# A nanobody against a muconolactone isomerase domain

The target is a muconolactone isomerase domain-containing protein from Actinomycetes, and the sequence shown may be a single domain of it. The site combines helices, strands and loops, with aliphatic side chains lying among several acidic ones.

Target sequence: MKFHVDARFVEGKDPAPEMAAEIARVNELRDAGVIEQVIRRTDDTGAYLVMEALDAGAIKEALDSLPFAQSGTMTFVVDAVEIL

Starting nanobody: QWQLVESGGGLVQAGGSLRLSCTASGFTFPIKIMGWYRQTAGNEREWVAFITKTGFTLYADSVKGRFTISRDNAKNTVYLQMNSLKPEDTAVYYCAAAAPREDNPLNTTLYWGQGTPVTVSS

Co-folded model of the target and the binder:
């Protein structure tokens, strides 16, 4: 199943200390095919993800493995989607 | 015609082990993700574990450390090794595959096996 994720930086949180670890984990999820696409906002407030998993529970586990999820540096809103 | 065929279910005492397997055949497109769900009577199916074709694995919290998912890509087979089984693991276990849809291959959908019952007695 495909999912759209709206990932937004939390105001007042500094992403810099964890950015390298975040990029590494995102790339691991991309290599595994769990993240298919990363669409960064040009205003630097966040990104959109297109993700692939069995269900929303698996998406939550994958997102919770991200450094920014664990530290509360980003929030995530997940929706099941289809591509036309 | 595609098929997902589960095996390995049965009756086991608490603390015991079972190994489930599921073989996929007849799919038009390569299967991206295989995994397992389970269902108790009167409840929705709950996700248990999944594995990608590259071997990346994820587990539900309720089974972490006790269950291990593995995949033999040459046989199109996924396995679930279930150790330290508890009575609450009693369920019908379903093989699931995420594969491209026939009518729109840009999308994926879930394909389901018939289920294999597992009973864990105390």
């Amino acid at each position: 199943m495909k999912f759209h994720v709206d990932a937004r930086f939390v105001e007042g949180k500094d992403p810099a200390p964890e950015m390298a670890a975040e990029i590494a984990r995102v790339n691991e999820l991309r290599d595994a095919g769990v993240i298919e696409q990363v669409i960064r906002r040009t205003d630097d407030t966040g990104a959109y993800l297109v993700m692939e998993a069995l269900d929303a529970g698996a998406i939550k586990e994958a997102l919770d493995s991200l450094p920014f999820a664990q530290s509360g540096t980003m929030t995530f809103v997940v929706d099941a989607v289809e591509i036309l | 015609q595609w098929q997902l065929v589960e095996s390995g279910g049965g009756l086991v005492q608490a603390g015991g082990s079972l190994r489930l397997s599921c073989t996929a055949s007849g799919f038009t497109f390569p299967i991206k993700i295989m995994g397992w769900y389970r269902q108790t009577a009167g409840n929705e199916r709950e996700w248990v574990a999944f594995i990608t074709k590259t071997g990346f694995t994820l587990y539900a919290d309720s089974v972490k450390g006790r269950f291990t998912i593995s995949r033999d890509n040459a046989k199109n087979t996924v396995y679930l090794q279930m150790n330290s089984l508890k009575p609450e693991d009693t369920a019908v276990y379903y093989c699931a595959a995420a594969a491209p849809r026939e009518d729109n291959p840009l999308n994926t959908t879930l394909y389901w096996g018939q289920g294999t019952p597992v009973t864990v007695s105390s």

Numbering runs sequentially along each chain and follows no antibody convention. All structures and binding outcomes here are computed predictions about the interface, untested by experiment.

In the starting model, the binder's I33, Y37, W47 and F50 gather around target L54. Binder F56, in CDR2, lies against target R25, L29, A32 and V34, while CDR3 reaches target M1, E52, E82 and I83. Each variant is made from the running best, initially this design, and compared with it. All mutations are in the binder.

## CDR3 and the surroundings of target L54

The first variant pairs K53→S in CDR2 with A98→W in CDR3 and is expected to reduce affinity greatly. Binder K53 has no stable contact, and A98 only grazes target M1 and L54. The variant cannot be placed on the target with confidence, so the effects of removing a charge and adding a large ring cannot be separated. The starting design remains the running best.

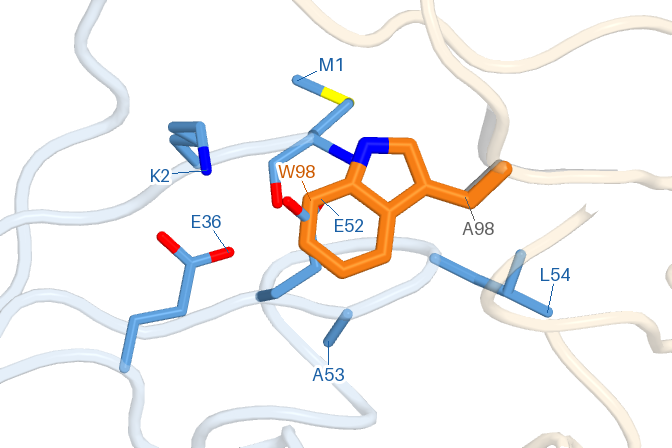
A98→W is laid onto the earlier design's pose, with the old side chain gray, the new one orange and target residues, including M1, E52 and L54, blue. The close-ups each come from a single predicted structure, whose polar contacts are dashed; the discussion ignores those that don't recur across predictions.

N107→L, in CDR3, is predicted to be very harmful. The asparagine rests against target E82 and I83 and forms a hydrogen bond with the I83 backbone. A leucine side chain cannot make that bond, which may be why no reliable complex emerges. The mutation is set aside.

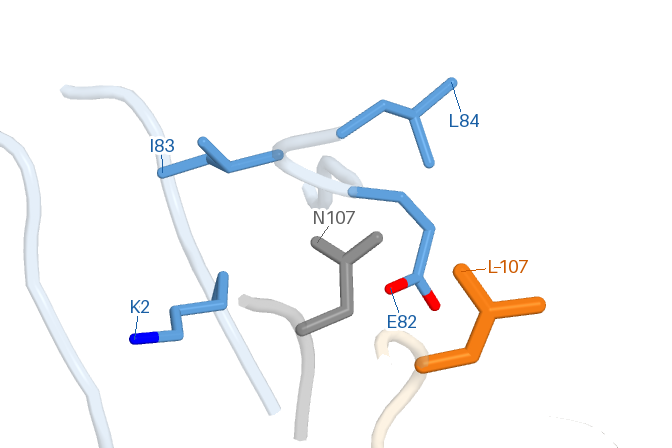
N107→L is shown with target K2, E82, I83 and L84.

Combining F50→M in CDR2 with A98→W is expected to enhance affinity. Methionine keeps the phenylalanine's contacts with target A53, L54 and A58, but not V34. Where alanine hardly reached the surface, W98 packs against target M1 and E52 and hydrogen-bonds to E52, a natural partner for the indole NH.

Elsewhere, binder L58 gains contact with target A58, and binder A96 with target L54. Binder K32 and R101 lose their salt bridges to target E36 and E82, and binder T52 leaves target A32. Since W98 also appears in the first variant, a flexible residue at position 50 may help accommodate it. Both mutations enter the running best.

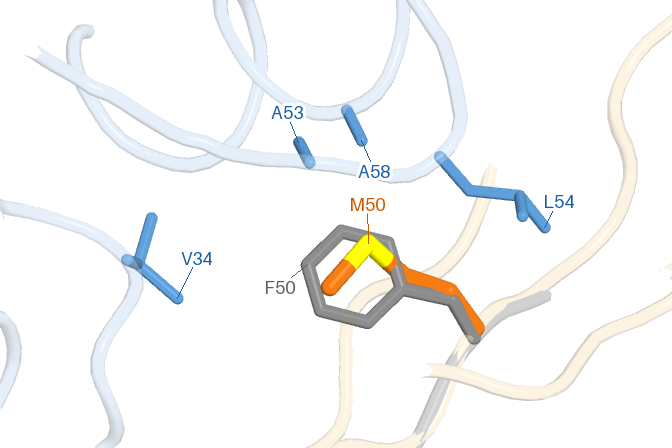
F50→M is shown with target V34, A53, L54 and A58.

## CDR2 and the neighbouring CDR1

With T54→Y, the nanobody is much less likely to bind, by the model. The threonine brushes target D31 and A32, whereas tyrosine lies against target G33. Binder K32 and T52 gain contacts, but binder Y37, A96 and L110 all lose their packing against target L54. A bulky ring at the edge may shift the binder away from the centre of the site, and T54 is retained.

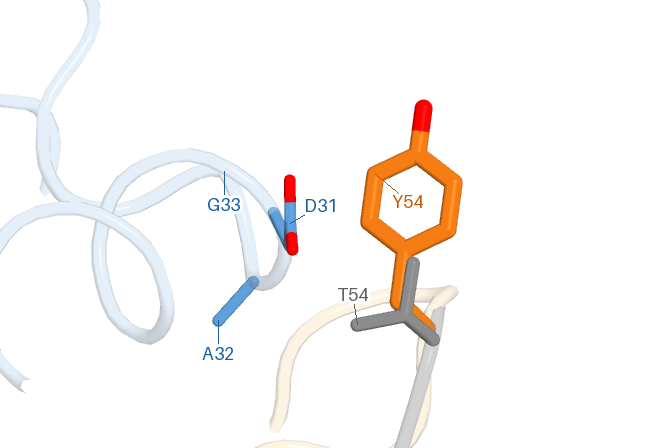
T54→Y is shown beside target D31, A32 and G33.

I33→M in CDR1, together with the reversion M50→F, is expected to reduce affinity sharply. Both existing residues touch target A53 and L54, with I33 also reaching target E52 and M50 reaching target A58. The model finds no dependable arrangement for the variant. Reshaping two neighbours may spoil a close fit, though this pair cannot show which matters more. Neither is kept.

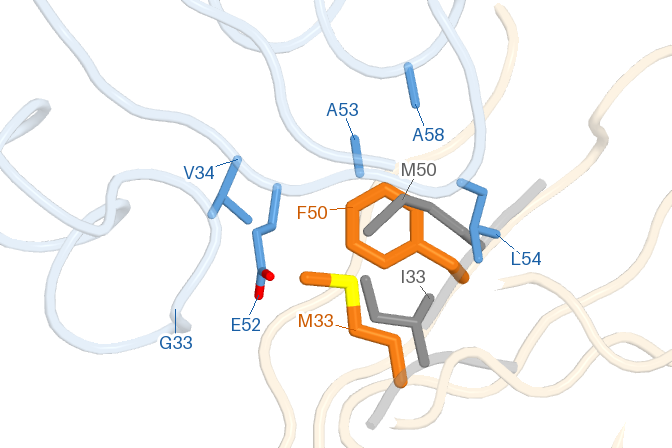
M50→F and I33→M are shown around target V34, E52, A53, L54 and A58.

## The CDR3 and CDR2 flanks

T108→S is predicted to be helpful. Binder T108 made hydrogen bonds to target M1 and E52 in the starting design, but in the running best it only skims E52. Serine keeps the hydroxyl, drops the methyl group and has no persistent contact with the target. The contacts do not explain the gain, but S108 is carried forward.

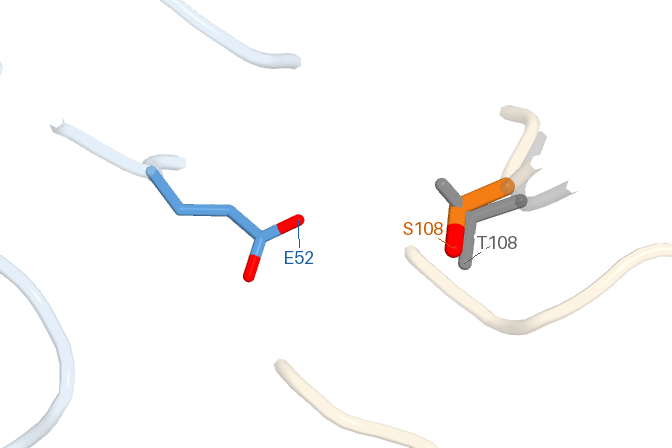
T108→S is shown near target E52.

Three CDR2 mutations, T54→R, F56→I and L58→F, together make binding far less likely in the model. R54 turns a marginal contact into a hydrogen bond with the target's D31 backbone and packing against A32. F58 adds target V34 to the leucine's contacts with A58, E61 and A62. However, I56 holds only target A32, giving up R25, L29 and V34.

In the framework, binder Y37 also loses target D55, and binder W47 loses target E61. These losses plausibly outweigh the new contacts, and the running best stands.

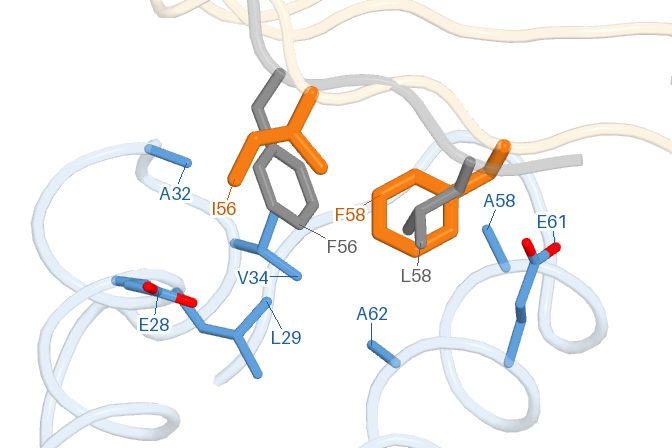
L58→F and F56→I are shown with target L29, A32, V34, A58, E61 and A62.

The CDR3 set L106→D, N107→L and T109→R is expected to enhance affinity. Positions 106 and 109 have no lasting target contact before or after. N107 by now only brushes target I83, and L107 lightly touches E82, I83 and L84. The backbone hydrogen bond is already gone, which may explain why leucine is tolerated here but not in the starting design. Such faint contacts do not account for the improvement, and all three mutations pass into the running best without individual credit.

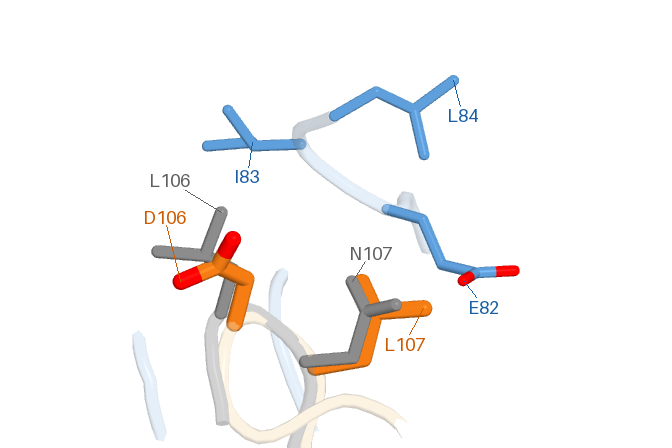
N107→L and L106→D are shown near target E82, I83 and L84.

## The hydrophobic surface from target L29 to L54

On its own, M50→F is predicted to be very harmful. Methionine sits against target A53, L54 and A58, and with phenylalanine the model cannot settle on a bound position. The ring was accommodated in the starting design, so the preference appears to depend on context. With W98 and the other CDR3 changes present, this spot may need a side chain that can bend. M50 stays.

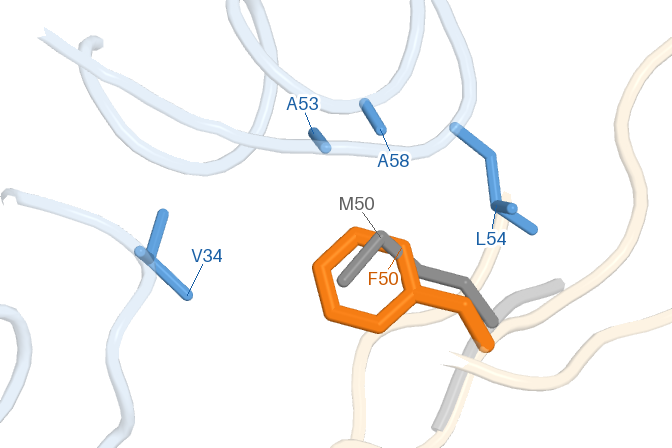
M50→F is shown against target V34, A53, L54 and A58.

F56→W is expected to reduce affinity substantially. Phenylalanine spans target R25, L29, A32 and V34, while tryptophan retains only R25 and A32. Binder L58 picks up target E61, but binder L110 comes away from target L54. The larger ring seems to fit this patch less well, and it is not adopted.

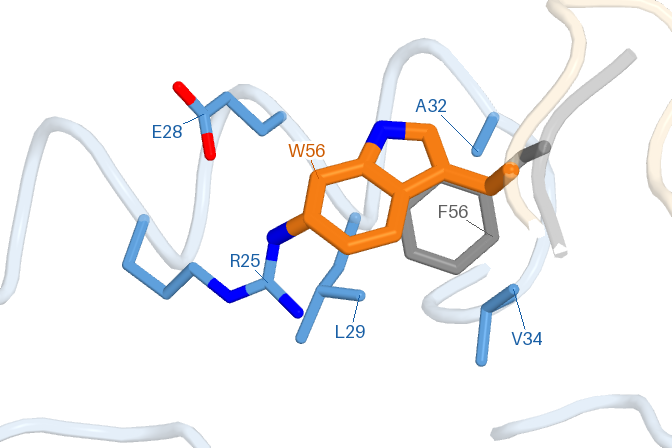
F56→W is shown with target R25, E28, L29, A32 and V34.

When F56→W is joined by Y59→N, the model again rates binding as much less likely. This time W56 covers target L29, A32 and V34 but misses R25, and position 59 only grazes target E61 with either side chain. Binder T52 gains a hydrogen bond to the target's A32 backbone, and binder L58 meets target E61. In neither variant does tryptophan cover the whole patch, which suggests that shape matters more than size. The running best is unchanged.

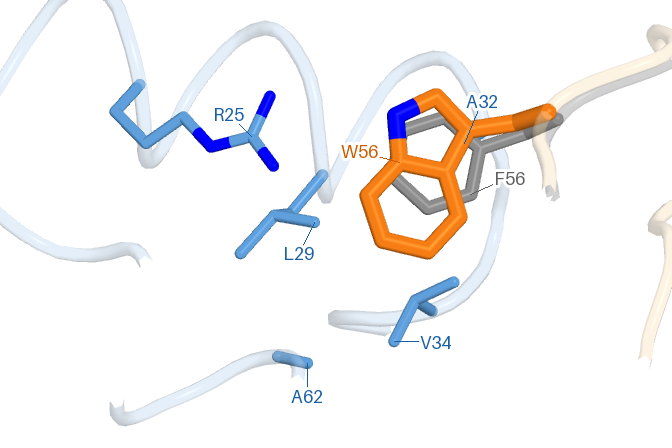
F56→W is shown with target R25, L29, A32, V34 and A62.

A large reduction in affinity is expected from G35→V in CDR1. The glycine lies just within reach of target L54, and the valine variant has no trustworthy placement. Having no side chain, glycine may leave room for the target's leucine that a branched residue would fill. G35 is kept.

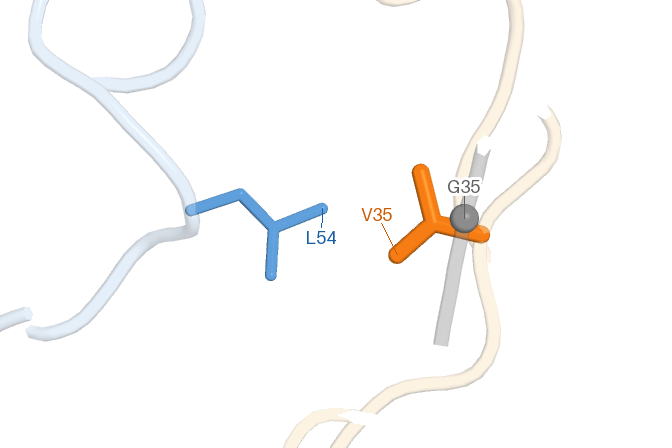
G35→V is shown next to target L54.

The pair M50→F and W98→L is predicted to do considerable harm. F50 regains target V34 alongside A53, L54 and A58. L98 still touches target E52, but loses the hydrogen bond and the contact with M1. Binder I33, L58 and A96 also lose packing against target E52, A58 and L54, respectively. A smaller residue at 98 may let the phenylalanine settle, but the combination falls well short of M50 with W98, which both remain.

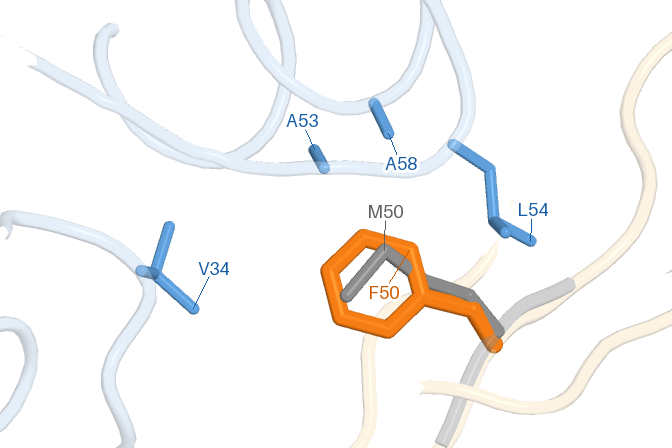
M50→F is shown among target V34, A53, L54 and A58.

A variant carrying M50→F, W98→A and D106→N is far less likely to bind, according to the model. It replaces the methionine on target L54 and the indole on target M1 and E52, along with an aspartate that has no steady partner. No convincing complex results, although positions 50 and 98 now match the start. One possible reason is that the altered CDR3, lacking N107, can no longer recover its original hold on target I83. The variant is dropped.

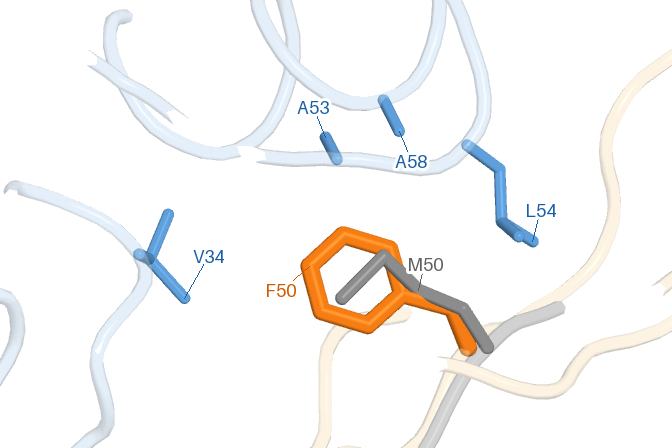
M50→F is shown facing target V34, A53, L54 and A58.

## The helical face and the acidic rim

F56→D with L110→R is expected to reduce affinity severely. Binder F56 covers the largely nonpolar patch around target L29 and V34, and binder L110 rests on target L54. The variant's position on the target is uncertain. Burying a charge at either spot would probably be costly, although the two effects are not separated here. Neither mutation is carried forward.

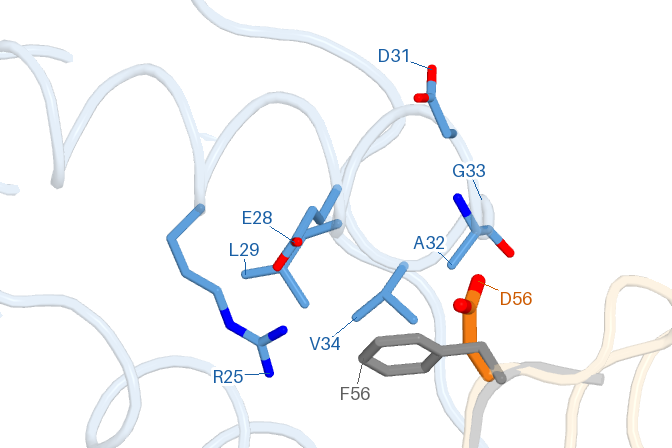
F56→D is laid onto the earlier design's pose, near target R25, L29, D31, A32 and V34.

K32→R and L58→Y together are predicted to be strongly harmful. In the running best, binder K32 forms a salt bridge with target E52, and binder L58 packs against target A58 and A62. Arginine preserves the charge in a different shape, while tyrosine adds bulk and a hydroxyl. With no credible pose to inspect, the cause remains open, and K32 and L58 stay.

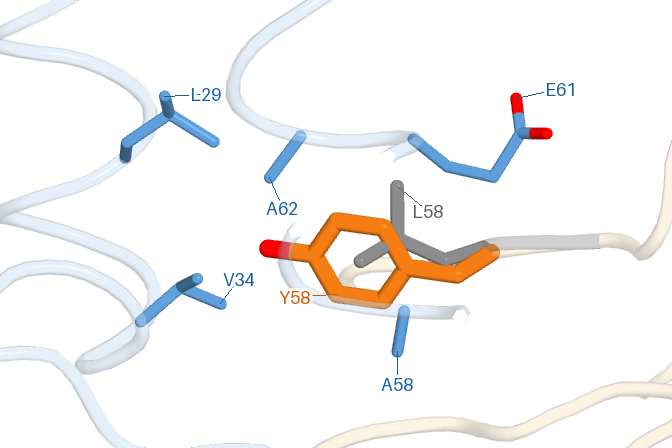
L58→Y is laid onto the earlier design's pose, near target L29, V34, A58, E61 and A62.

With F56→Y, L58→F and L110→Q, the model finds binding less likely. Y56 keeps target A32 but trades R25, L29 and V34 for the acidic E28 and D31. F58 leaves target A58, keeps A62 and reaches L29, V34 and E61. Q110 still touches target L54, as the leucine did.

Binder T54 and Y59 gain hydrogen bonds to target D31 and E61, and binder T52 meets target A32. Binder W47 and D61 no longer sit against target E61. F58 may partly cover the surface that position 56 vacates, softening the loss, but the variant is not kept.

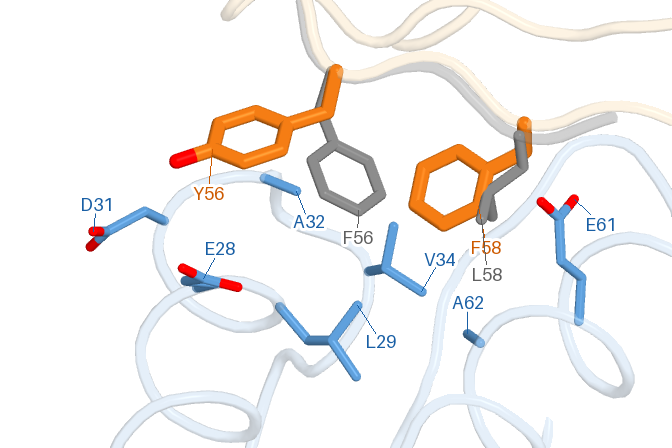
L58→F and F56→Y are shown with target E28, L29, D31, A32, V34, E61 and A62.

## The interface as a whole

The best design overall carries F50→M, A98→W, L106→D, N107→L, T108→S and T109→R. Its interface is modelled with confidence, and it is predicted to be far more likely to bind than the starting nanobody.

Final sequence: QWQLVESGGGLVQAGGSLRLSCTASGFTFPIKIMGWYRQTAGNEREWVAMITKTGFTLYADSVKGRFTISRDNAKNTVYLQMNSLKPEDTAVYYCAAWAPREDNPDLSRLYWGQGTPVTVSS

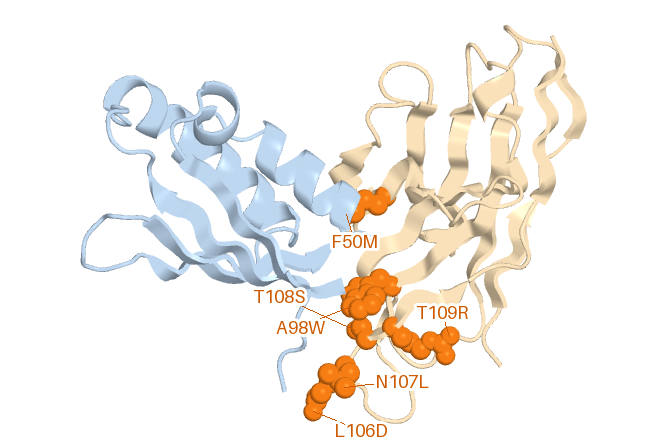
The final complex is shown with the target pale blue, the binder pale orange and the side chains that differ from the start as orange spheres.

The predictions favor a binder that encloses target L54 with nonpolar and aromatic side chains: I33, Y37, W47, M50, A96 and L110, with G35 apparently leaving room. Flexible methionine at 50 is preferred in combination with tryptophan at 98, which supplies both packing and a hydrogen bond to target E52. Phenylalanine at 56 best covers the patch around target L29 and V34, with leucine at 58 beside it. Around this core, the target's acidic E52, D55 and E61 are met by binder K32, Y37 and K64.

The predictions argue against valine at 35, tyrosine at 54, tryptophan at 56, and phenylalanine at 50 alongside W98. Charges at 56 and 110 and aromatic rings at 58 also fare poorly, though they appear only in combined mutations. Positions 106 to 109 accept changes once M50 and W98 are in place, but they then contribute little direct contact.